# Comparing minibinder variants against a Streptomyces STAS domain-containing protein

The target is a STAS domain-containing protein from Streptomyces.

Target sequence: MDNDGVRVLPDEDDARVIVCRGELDMDTLAPLTAAVQRAVAHPDSRRIIIDVADVSFADSSMLNLLLAAHRSARLVLAGPLQKQFVRLLETTGANSILTIADSLPTARTLPLG

Starting binder: GPTDEEIIEAAVDYLKEHKKELKVKRFDPDEPNAASVFLNKYGQLLVYLAIIDSKGKKRSAVLLYDYDPDVSPKDLKVKFVVADFR

In silico complex, binder last:
Amino acid sequence: MDNDGVRVLPDEDDARVIVCRGELDMDTLAPLTAAVQRAVAHPDSRRIIIDVADVSFADSSMLNLLLAAHRSARLVLAGPLQKQFVRLLETTGANSILTIADSLPTARTLPLG
Amino acid sequence: GPTDEEIIEAAVDYLKEHKKELKVKRFDPDEPNAASVFLNKYGQLLVYLAIIDSKGKKRSAVLLYDYDPDVSPKDLKVKFVVADFR
């Protein structure tokens, strides 16, 4: 699925990968929300990876989406995170909740317990 | 300890009383996951709210609380509020 900065990669044995880019806020979040909901509903893979390396802005609605997905699934964010996104996670302490890998390859293999 | 619903209600009241510039009118009933409560590793509650202001505009906010299960939600200490983070 490839629209407006959200792309779902072909499934692998161990992960569903959703790539997003640009600015994610209440006005732009719907395609990512839909992709995440589908991934959570069909958990045939071991983890869901959201690749956020090209996300230049994220607001509190994006944060809520990530936290809800974390609660429902084995979620990993694949970085590197851009500066504004790092600031959002550190300010809220959400970096202590979310699993964050510094790259997509690392996100695929990072032990999740 | 308090329920998520009690915490969320206290958070809305806090915004109405202490963040009047946001002009919070009500909780947005049409947003999926319009309110959420998470506990971070530092023992703080992270409360997300999707709200409607007095002009009908959609707003979002995160409140960060020091959590104490023996304290009424209305008395929990708010450490931080982030609204329309940009």

All structures and binding effects here come from a computer model, and none is measured.

## Mutant 1: N33E, F38N, L46N

Given N33E, F38N and L46N, the model expects far weaker binding than for the starting design, our first baseline. In the baseline, binder Phe38 lies against target Leu67, Ala68 and Arg71, Leu46 meets target Leu67 and Thr92, and the Asn33 backbone hydrogen-bonds to target Asn64. The mutant cannot be placed reliably, plausibly because small polar asparagines cover this largely nonpolar surface poorly.

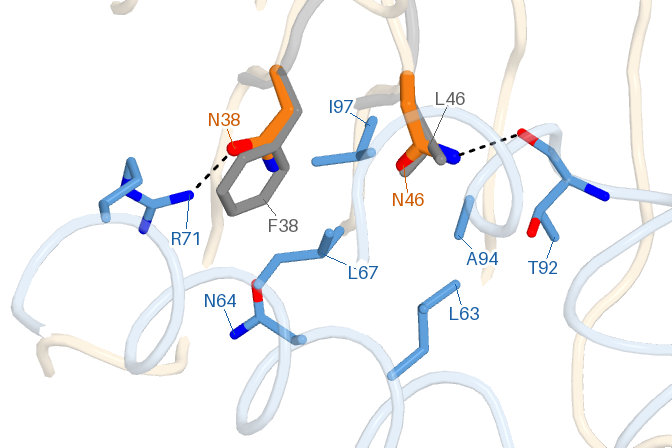
F38N and L46N near target Leu67, Arg71 and Thr92, with old side chains gray, new ones orange and target residues blue. In every panel, a dashed line is a polar contact in that particular model; some don't hold up in repeat predictions, and the text doesn't count them.

## Mutant 2: N33T, Y48L, L64Y

Carrying N33T, Y48L and L64Y, the binder is predicted to bind about as before, so the baseline stays. The pose shifts, and Thr33 adds contacts with target Leu29, Ser61 and Leu65. Position 48 trades target Ser60, Ser61 and Asn64 for Leu63, while position 64 trades contact with target Thr92 for a hydrogen bond to the Thr91 backbone. Gains and losses may simply cancel.

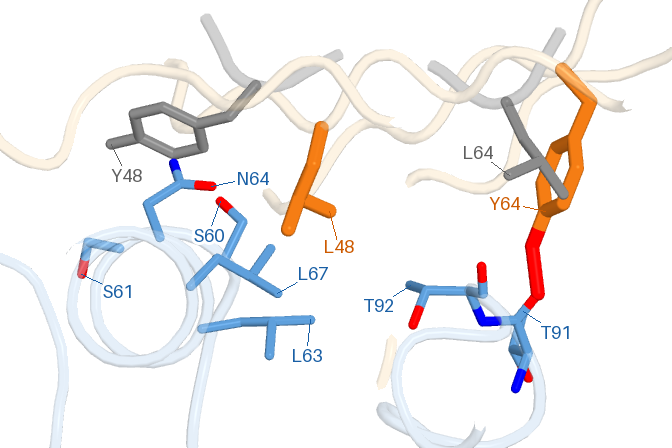
Y48L and L64Y beside target Ser60, Leu63, Asn64, Thr91 and Thr92.

## Mutant 3: N33Q, F38I, F85Y

Against the baseline, the N33Q, F38I, F85Y mutant ranks far lower for predicted binding. No dependable pose emerges. Isoleucine keeps position 38 hydrophobic but lacks the broad ring, so shape may matter there. The replacements at Asn33 and at Phe85, which contacts target Leu88 in the baseline, could also contribute.

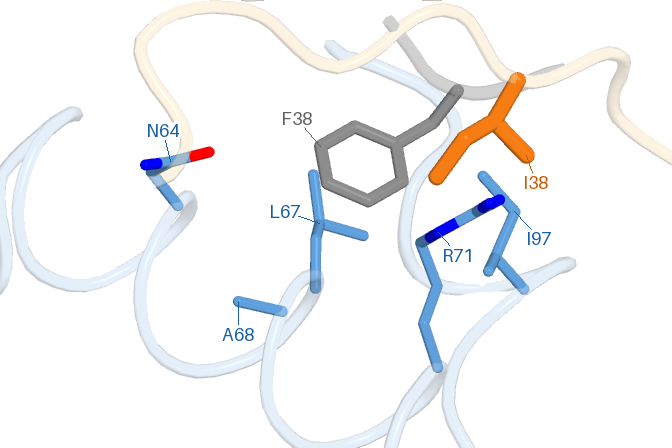
F38I facing target Leu67, Ala68 and Arg71.

## Mutant 4: S60A, L64I, F85V

For S60A, L64I and F85V, the computed verdict is stabilizing for binding, and this becomes the baseline. Where binder Ser60 only grazes the target, Ala60 settles against target Met26 and Ser61. Ile64 keeps the contact with target Thr92, while Val85 gives up target Leu88 and Leu46 loses target Leu67. A closer fit at position 60 may outweigh those losses, though no replacement is tested alone.

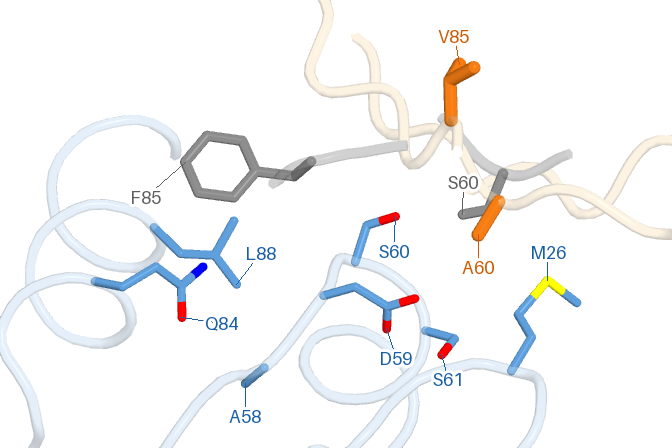
S60A and F85V with target Met26, Ser61 and Leu88.

## Mutant 5: F38L, Y42F, I64V

With F38L, Y42F and I64V, the binder is modelled to grip the target far worse, and its placement is uncertain. Each conservative-looking replacement trims a contact residue: the ring facing target Leu67, the hydroxyl of a tyrosine beside target Gly93 and Ser96, and a carbon by target Thr92. The lost ring is a reasonable suspect, as in mutants 1 and 3.

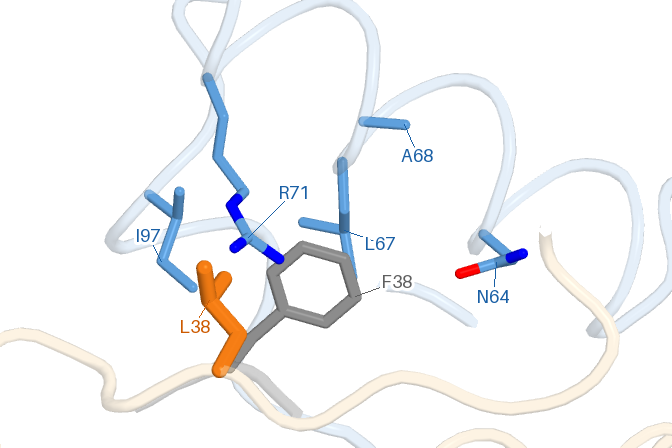
F38L next to target Leu67, Ala68 and Arg71.

## Mutant 6: Y48N, F80W, D84E

Applied to the baseline, Y48N, F80W and D84E are predicted to be highly detrimental to binding. The model finds no convincing pose, so only the old contacts offer clues. Binder Tyr48 spans target Ser60, Ser61 and Asn64, Phe80 rests on target Thr91, and Asp84 hydrogen-bonds to target Ser60. Shrinking the first while enlarging the others could spoil the fit in several places.

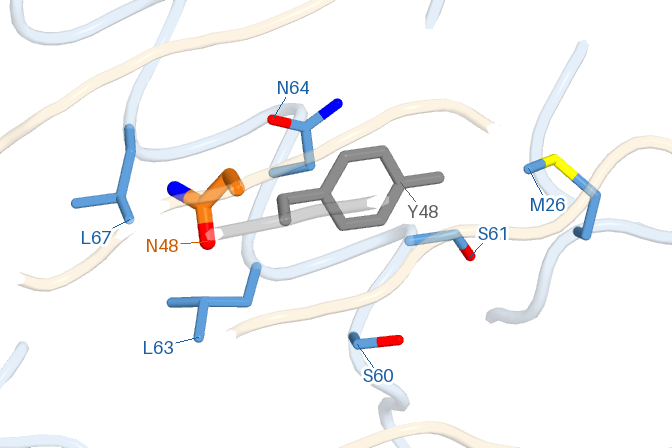
Y48N opposite target Ser60, Ser61 and Asn64.

## Mutant 7: Y48E, A61S, F80Y

Given Y48E, A61S and F80Y, the model expects greatly diminished binding and offers no trustworthy pose. Glutamate puts a charge where the Tyr48 ring covers uncharged target residues, and burying it would probably be costly. The other replacements add hydroxyls near target Ser60 and Thr91, with unknown effect.

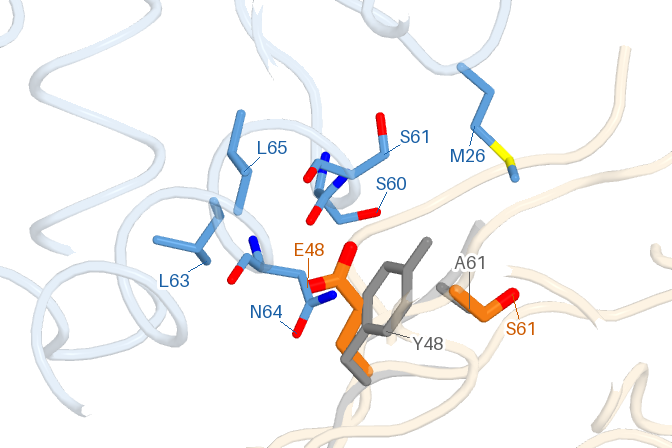
Y48E and A61S, laid onto the baseline pose, near target Ser60, Ser61 and Asn64.

## Mutant 8: F38I, K41T, V62T

Carrying F38I, K41T and V62T, the binder is predicted to bind much less readily. The two threonines add hydrogen bonds to target Ser96 and Ser60, respectively. However, Ile38 misses target Ala68, and neighboring Val37 loses its backbone hydrogen bond to target Arg71. Extra polar contacts apparently cannot make up for a poorer fit around position 38.

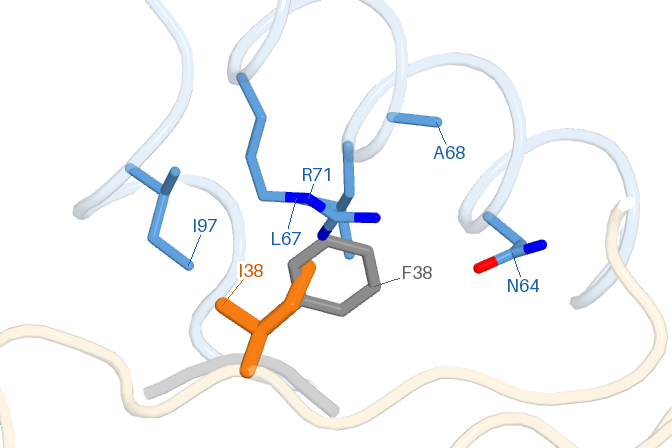
F38I alongside target Leu67, Ala68 and Arg71.

## Mutant 9: K41T, Y42N, F80K

Compared with the baseline, the K41T, Y42N, F80K mutant ranks far higher for predicted binding, and all three replacements carry forward. Thr41 adds a side-chain hydrogen bond to target Ser96, which Asn42 only brushes. Lys80 still leans on target Thr91, presumably through its hydrocarbon stem, and binder Val82 gains contact with target Thr92. These modest changes do not fully explain so large a gain.

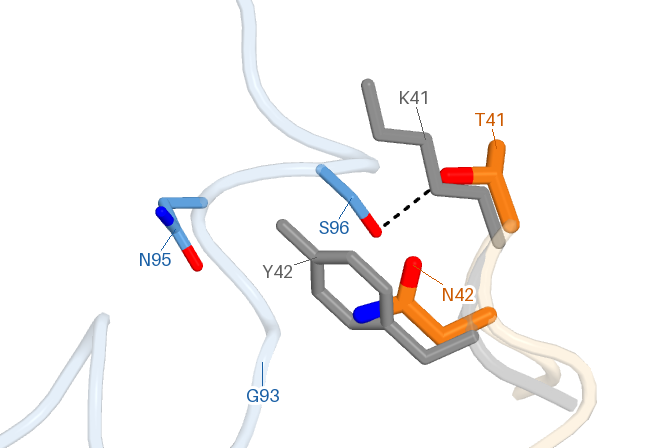
K41T and Y42N by target Gly93, Asn95 and Ser96.

## Mutant 10: E31G, K57Q, A60F

For E31G, K57Q and A60F, the computed verdict is destabilizing for binding. Gln57 loses lysine's salt bridge to target Asp27, and Gly31 loses a faint contact with target Met26. Phe60 reaches target Ser60, Leu63 and Asn64, but in a different pose, suggesting that the original arrangement has little room for a ring.

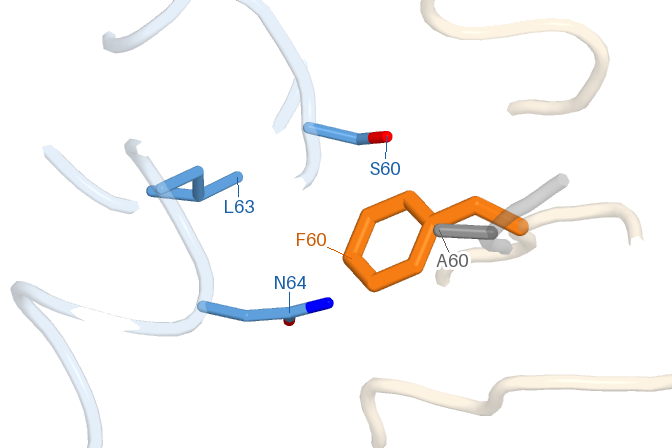
A60F near target Ser60, Leu63 and Asn64, with the old binder laid onto the new pose.

## Mutant 11: K58F, V62L, R86K

With K58F, V62L and R86K, the predicted grip is far worse, with no reliable docking. In the baseline, Lys58 and Val62 hardly reach the target, whereas Arg86 forms salt bridges with target Glu23 and Asp25 and lies against Phe57. Lysine keeps the charge but lacks arginine's flat guanidinium group. That could matter, as could the added bulk elsewhere.

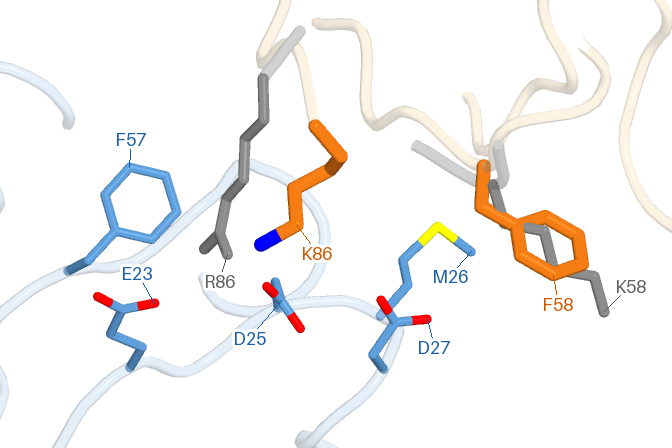
R86K and K58F, laid onto the baseline pose, with target Glu23, Asp25, Met26 and Phe57.

## Mutant 12: N33E, Y48T, A61I

Applied together, N33E, Y48T and A61I are predicted to harm binding severely. Thr48 hydrogen-bonds to target Asn64 but no longer covers Ser60 and Ser61. That same asparagine loses its hydrogen bonds with binder positions 33 and 36, while Ile61 stays marginal. One new bond seems a poor exchange for the ring and the network around it.

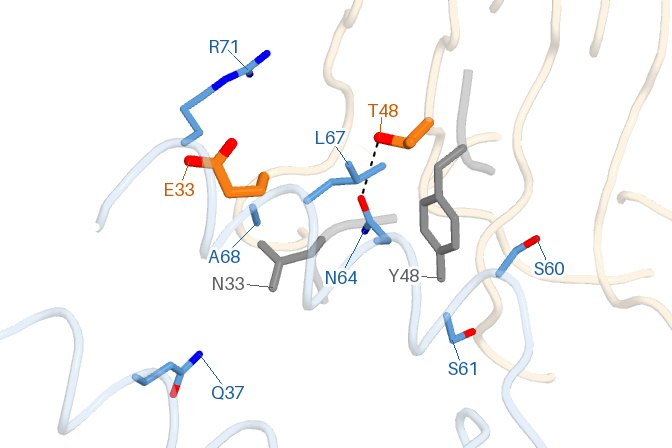
Y48T and N33E around target Ser61, Asn64 and Ala68.

## Mutant 13: T41K, Y48P, A61I

Given T41K, Y48P and A61I, the model expects essentially unaltered binding, and the baseline stands. Pro48 retains contact only with target Asn64, Lys41 lacks threonine's side-chain bond to target Ser96, and Ile61 remains peripheral. New contacts, including binder Phe38 with target Ile97 and Asn40 with target Gly93, may compensate. An aromatic ring at 48 thus appears dispensable here.

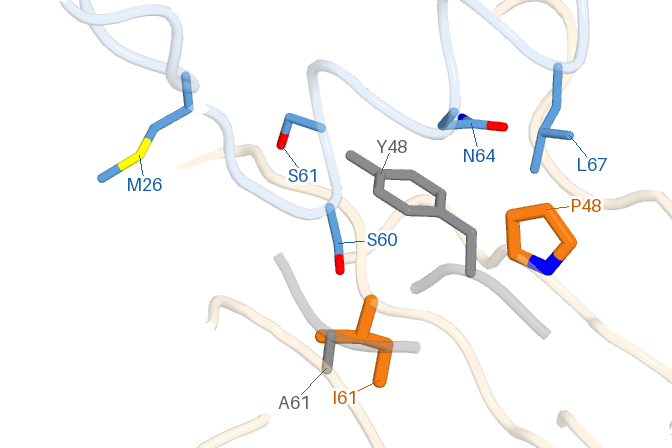
Y48P and A61I beside target Ser60, Ser61 and Asn64.

## Mutant 14: T41D, Y48I, A61L

Carrying T41D, Y48I and A61L, the binder is predicted to bind much as before, so nothing carries forward. Ile48 rests against target Asn64, Asp41 preserves the backbone bond to target Ser96, and Leu61 makes no lasting contact. The backbones of binder Val82 and Ala83 gain bonds to target Ser60. Position 48 again seems to tolerate a nonpolar substitute.

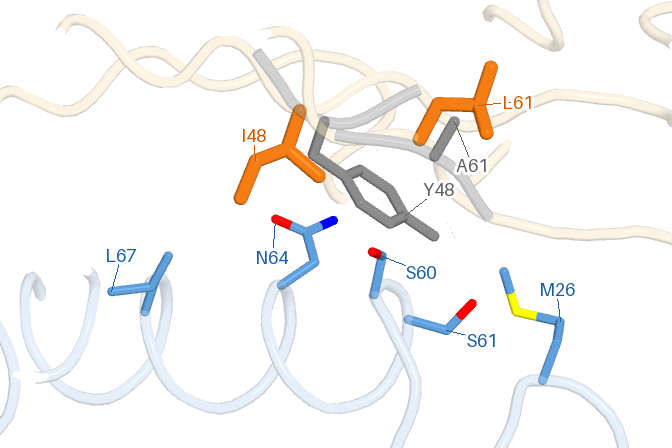
Y48I and A61L near target Ser60, Asn64 and Leu67.

## Mutant 15: T41L, A60S, A61I

Set against the baseline, the T41L, A60S, A61I mutant ranks higher for predicted binding and takes its place. The restored binder Ser60 now hydrogen-bonds to target Ser60 and the Ser61 backbone. Leu41 keeps the backbone bond to target Ser96, and Ile61 only skims the surface. The new bonds may help, but mutant 4 improves while removing this serine, so its value probably depends on context.

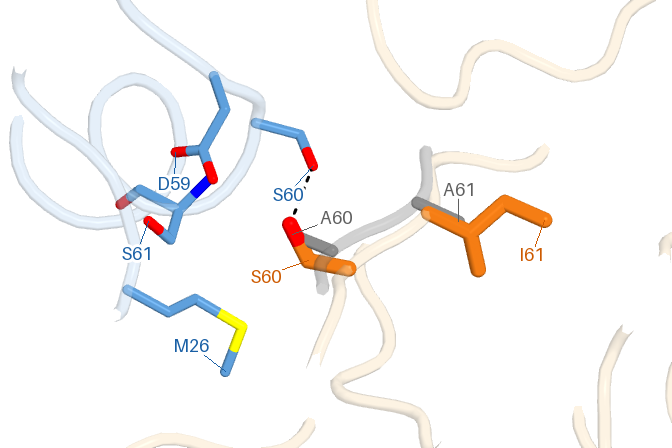
A60S and A61I with target Met26, Asp59, Ser60 and Ser61.

## Mutant 16: F38I, Y48S, R59Y

For F38I, Y48S and R59Y, the computed verdict is strongly destabilizing for binding. Ile38 picks up target His70 and Ile97 but loses Ala68, Ser48 hydrogen-bonds to target Asn64, and Tyr59 scarcely meets target Met26. Hydrogen bonds disappear between binder Asn40 and target Thr92, and between the two chains' Ser60 residues. Removing both rings plausibly unsettles the surrounding interface.

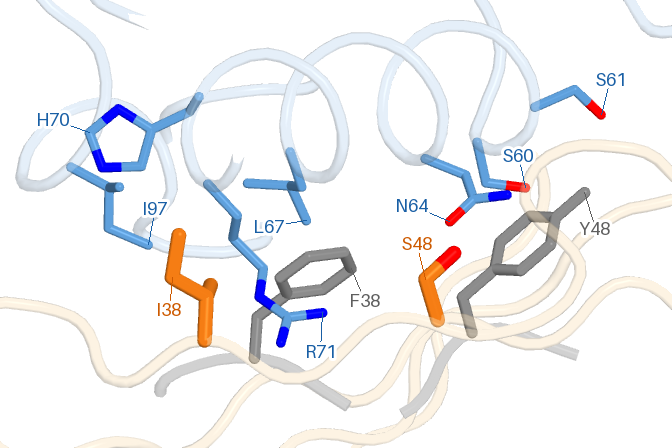
F38I and Y48S along target Asn64, Leu67, His70, Arg71 and Ile97.

## Mutant 17: H18N, Y48N, V85Y

With H18N, Y48N and V85Y, the binder is expected to grip far worse. Position 18 has no stable target contact either way. Asn48 hydrogen-bonds to target Ser60 and Asn64, and Tyr85 reaches target Phe57, Asp59, Ser60 and Leu88. Meanwhile, target Thr92 loses its bond with binder Asn40 and its contact with Val82. The contacts alone do not explain the drop, though it matches the other polar replacements at 48.

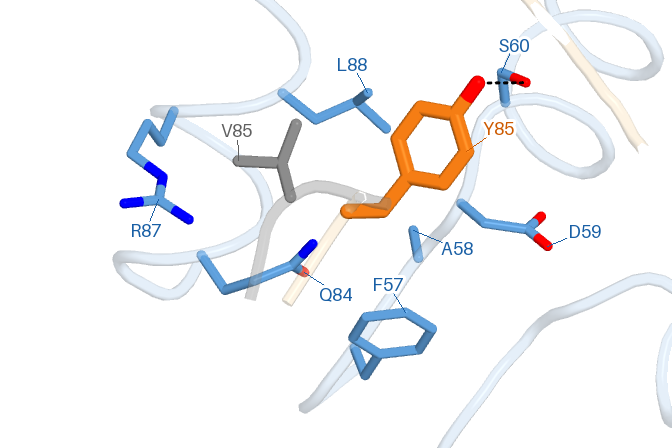
V85Y among target Phe57, Asp59, Ser60, Gln84 and Leu88.

## The best design and what this target wants

Mutant 15 is the best overall, with far better predicted binding than the start. Its net replacements are K41L, Y42N, A61I, L64I, F80K and F85V.

Final binder: GPTDEEIIEAAVDYLKEHKKELKVKRFDPDEPNAASVFLNLNGQLLVYLAIIDSKGKKRSIVLIYDYDPDVSPKDLKVKKVVADVR

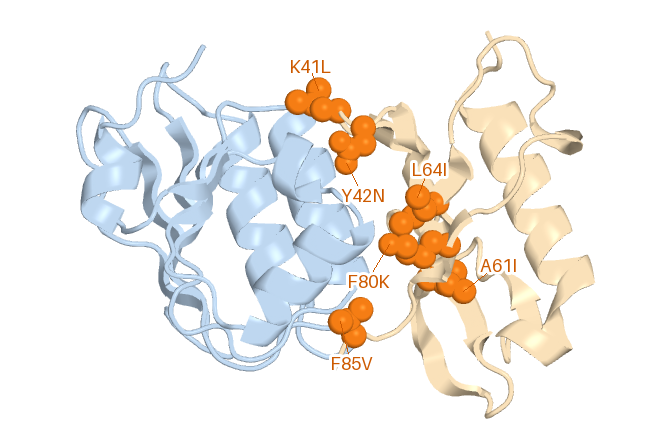
The final complex, with the target pale blue, the binder pale orange and side chains that differ from the start as orange spheres.

The predictions favor phenylalanine at binder position 38, against the target's helical Leu67, Ala68 and Arg71. Every mutant replacing it fares far worse, although each carries other replacements too. At 48, facing target Ser60, Ser61 and Asn64, they favor tyrosine or a nonpolar residue: mutants with leucine, proline or isoleucine hold level.

Around these anchors, the favored design hydrogen-bonds from Asn33 and Ser36 to target Asn64, from Val37 to target Arg71, and from Asn40 to target Thr92. Aliphatic Leu46, Ile64 and Val82 surround that threonine, with Lys80 bonding to the backbone of target Thr91. Position 41 reaches target Ser96 through its backbone and seems to accept varied side chains, while binder position 60 does best small.

The predictions argue against Asn, Glu, Thr or Ser at 48, against even conservative replacements at 38 and, more tentatively, against bulk at 60 or replacing Lys57 or Arg86. In these models, extra hydrogen bonds do not rescue a design that has lost its nonpolar fit.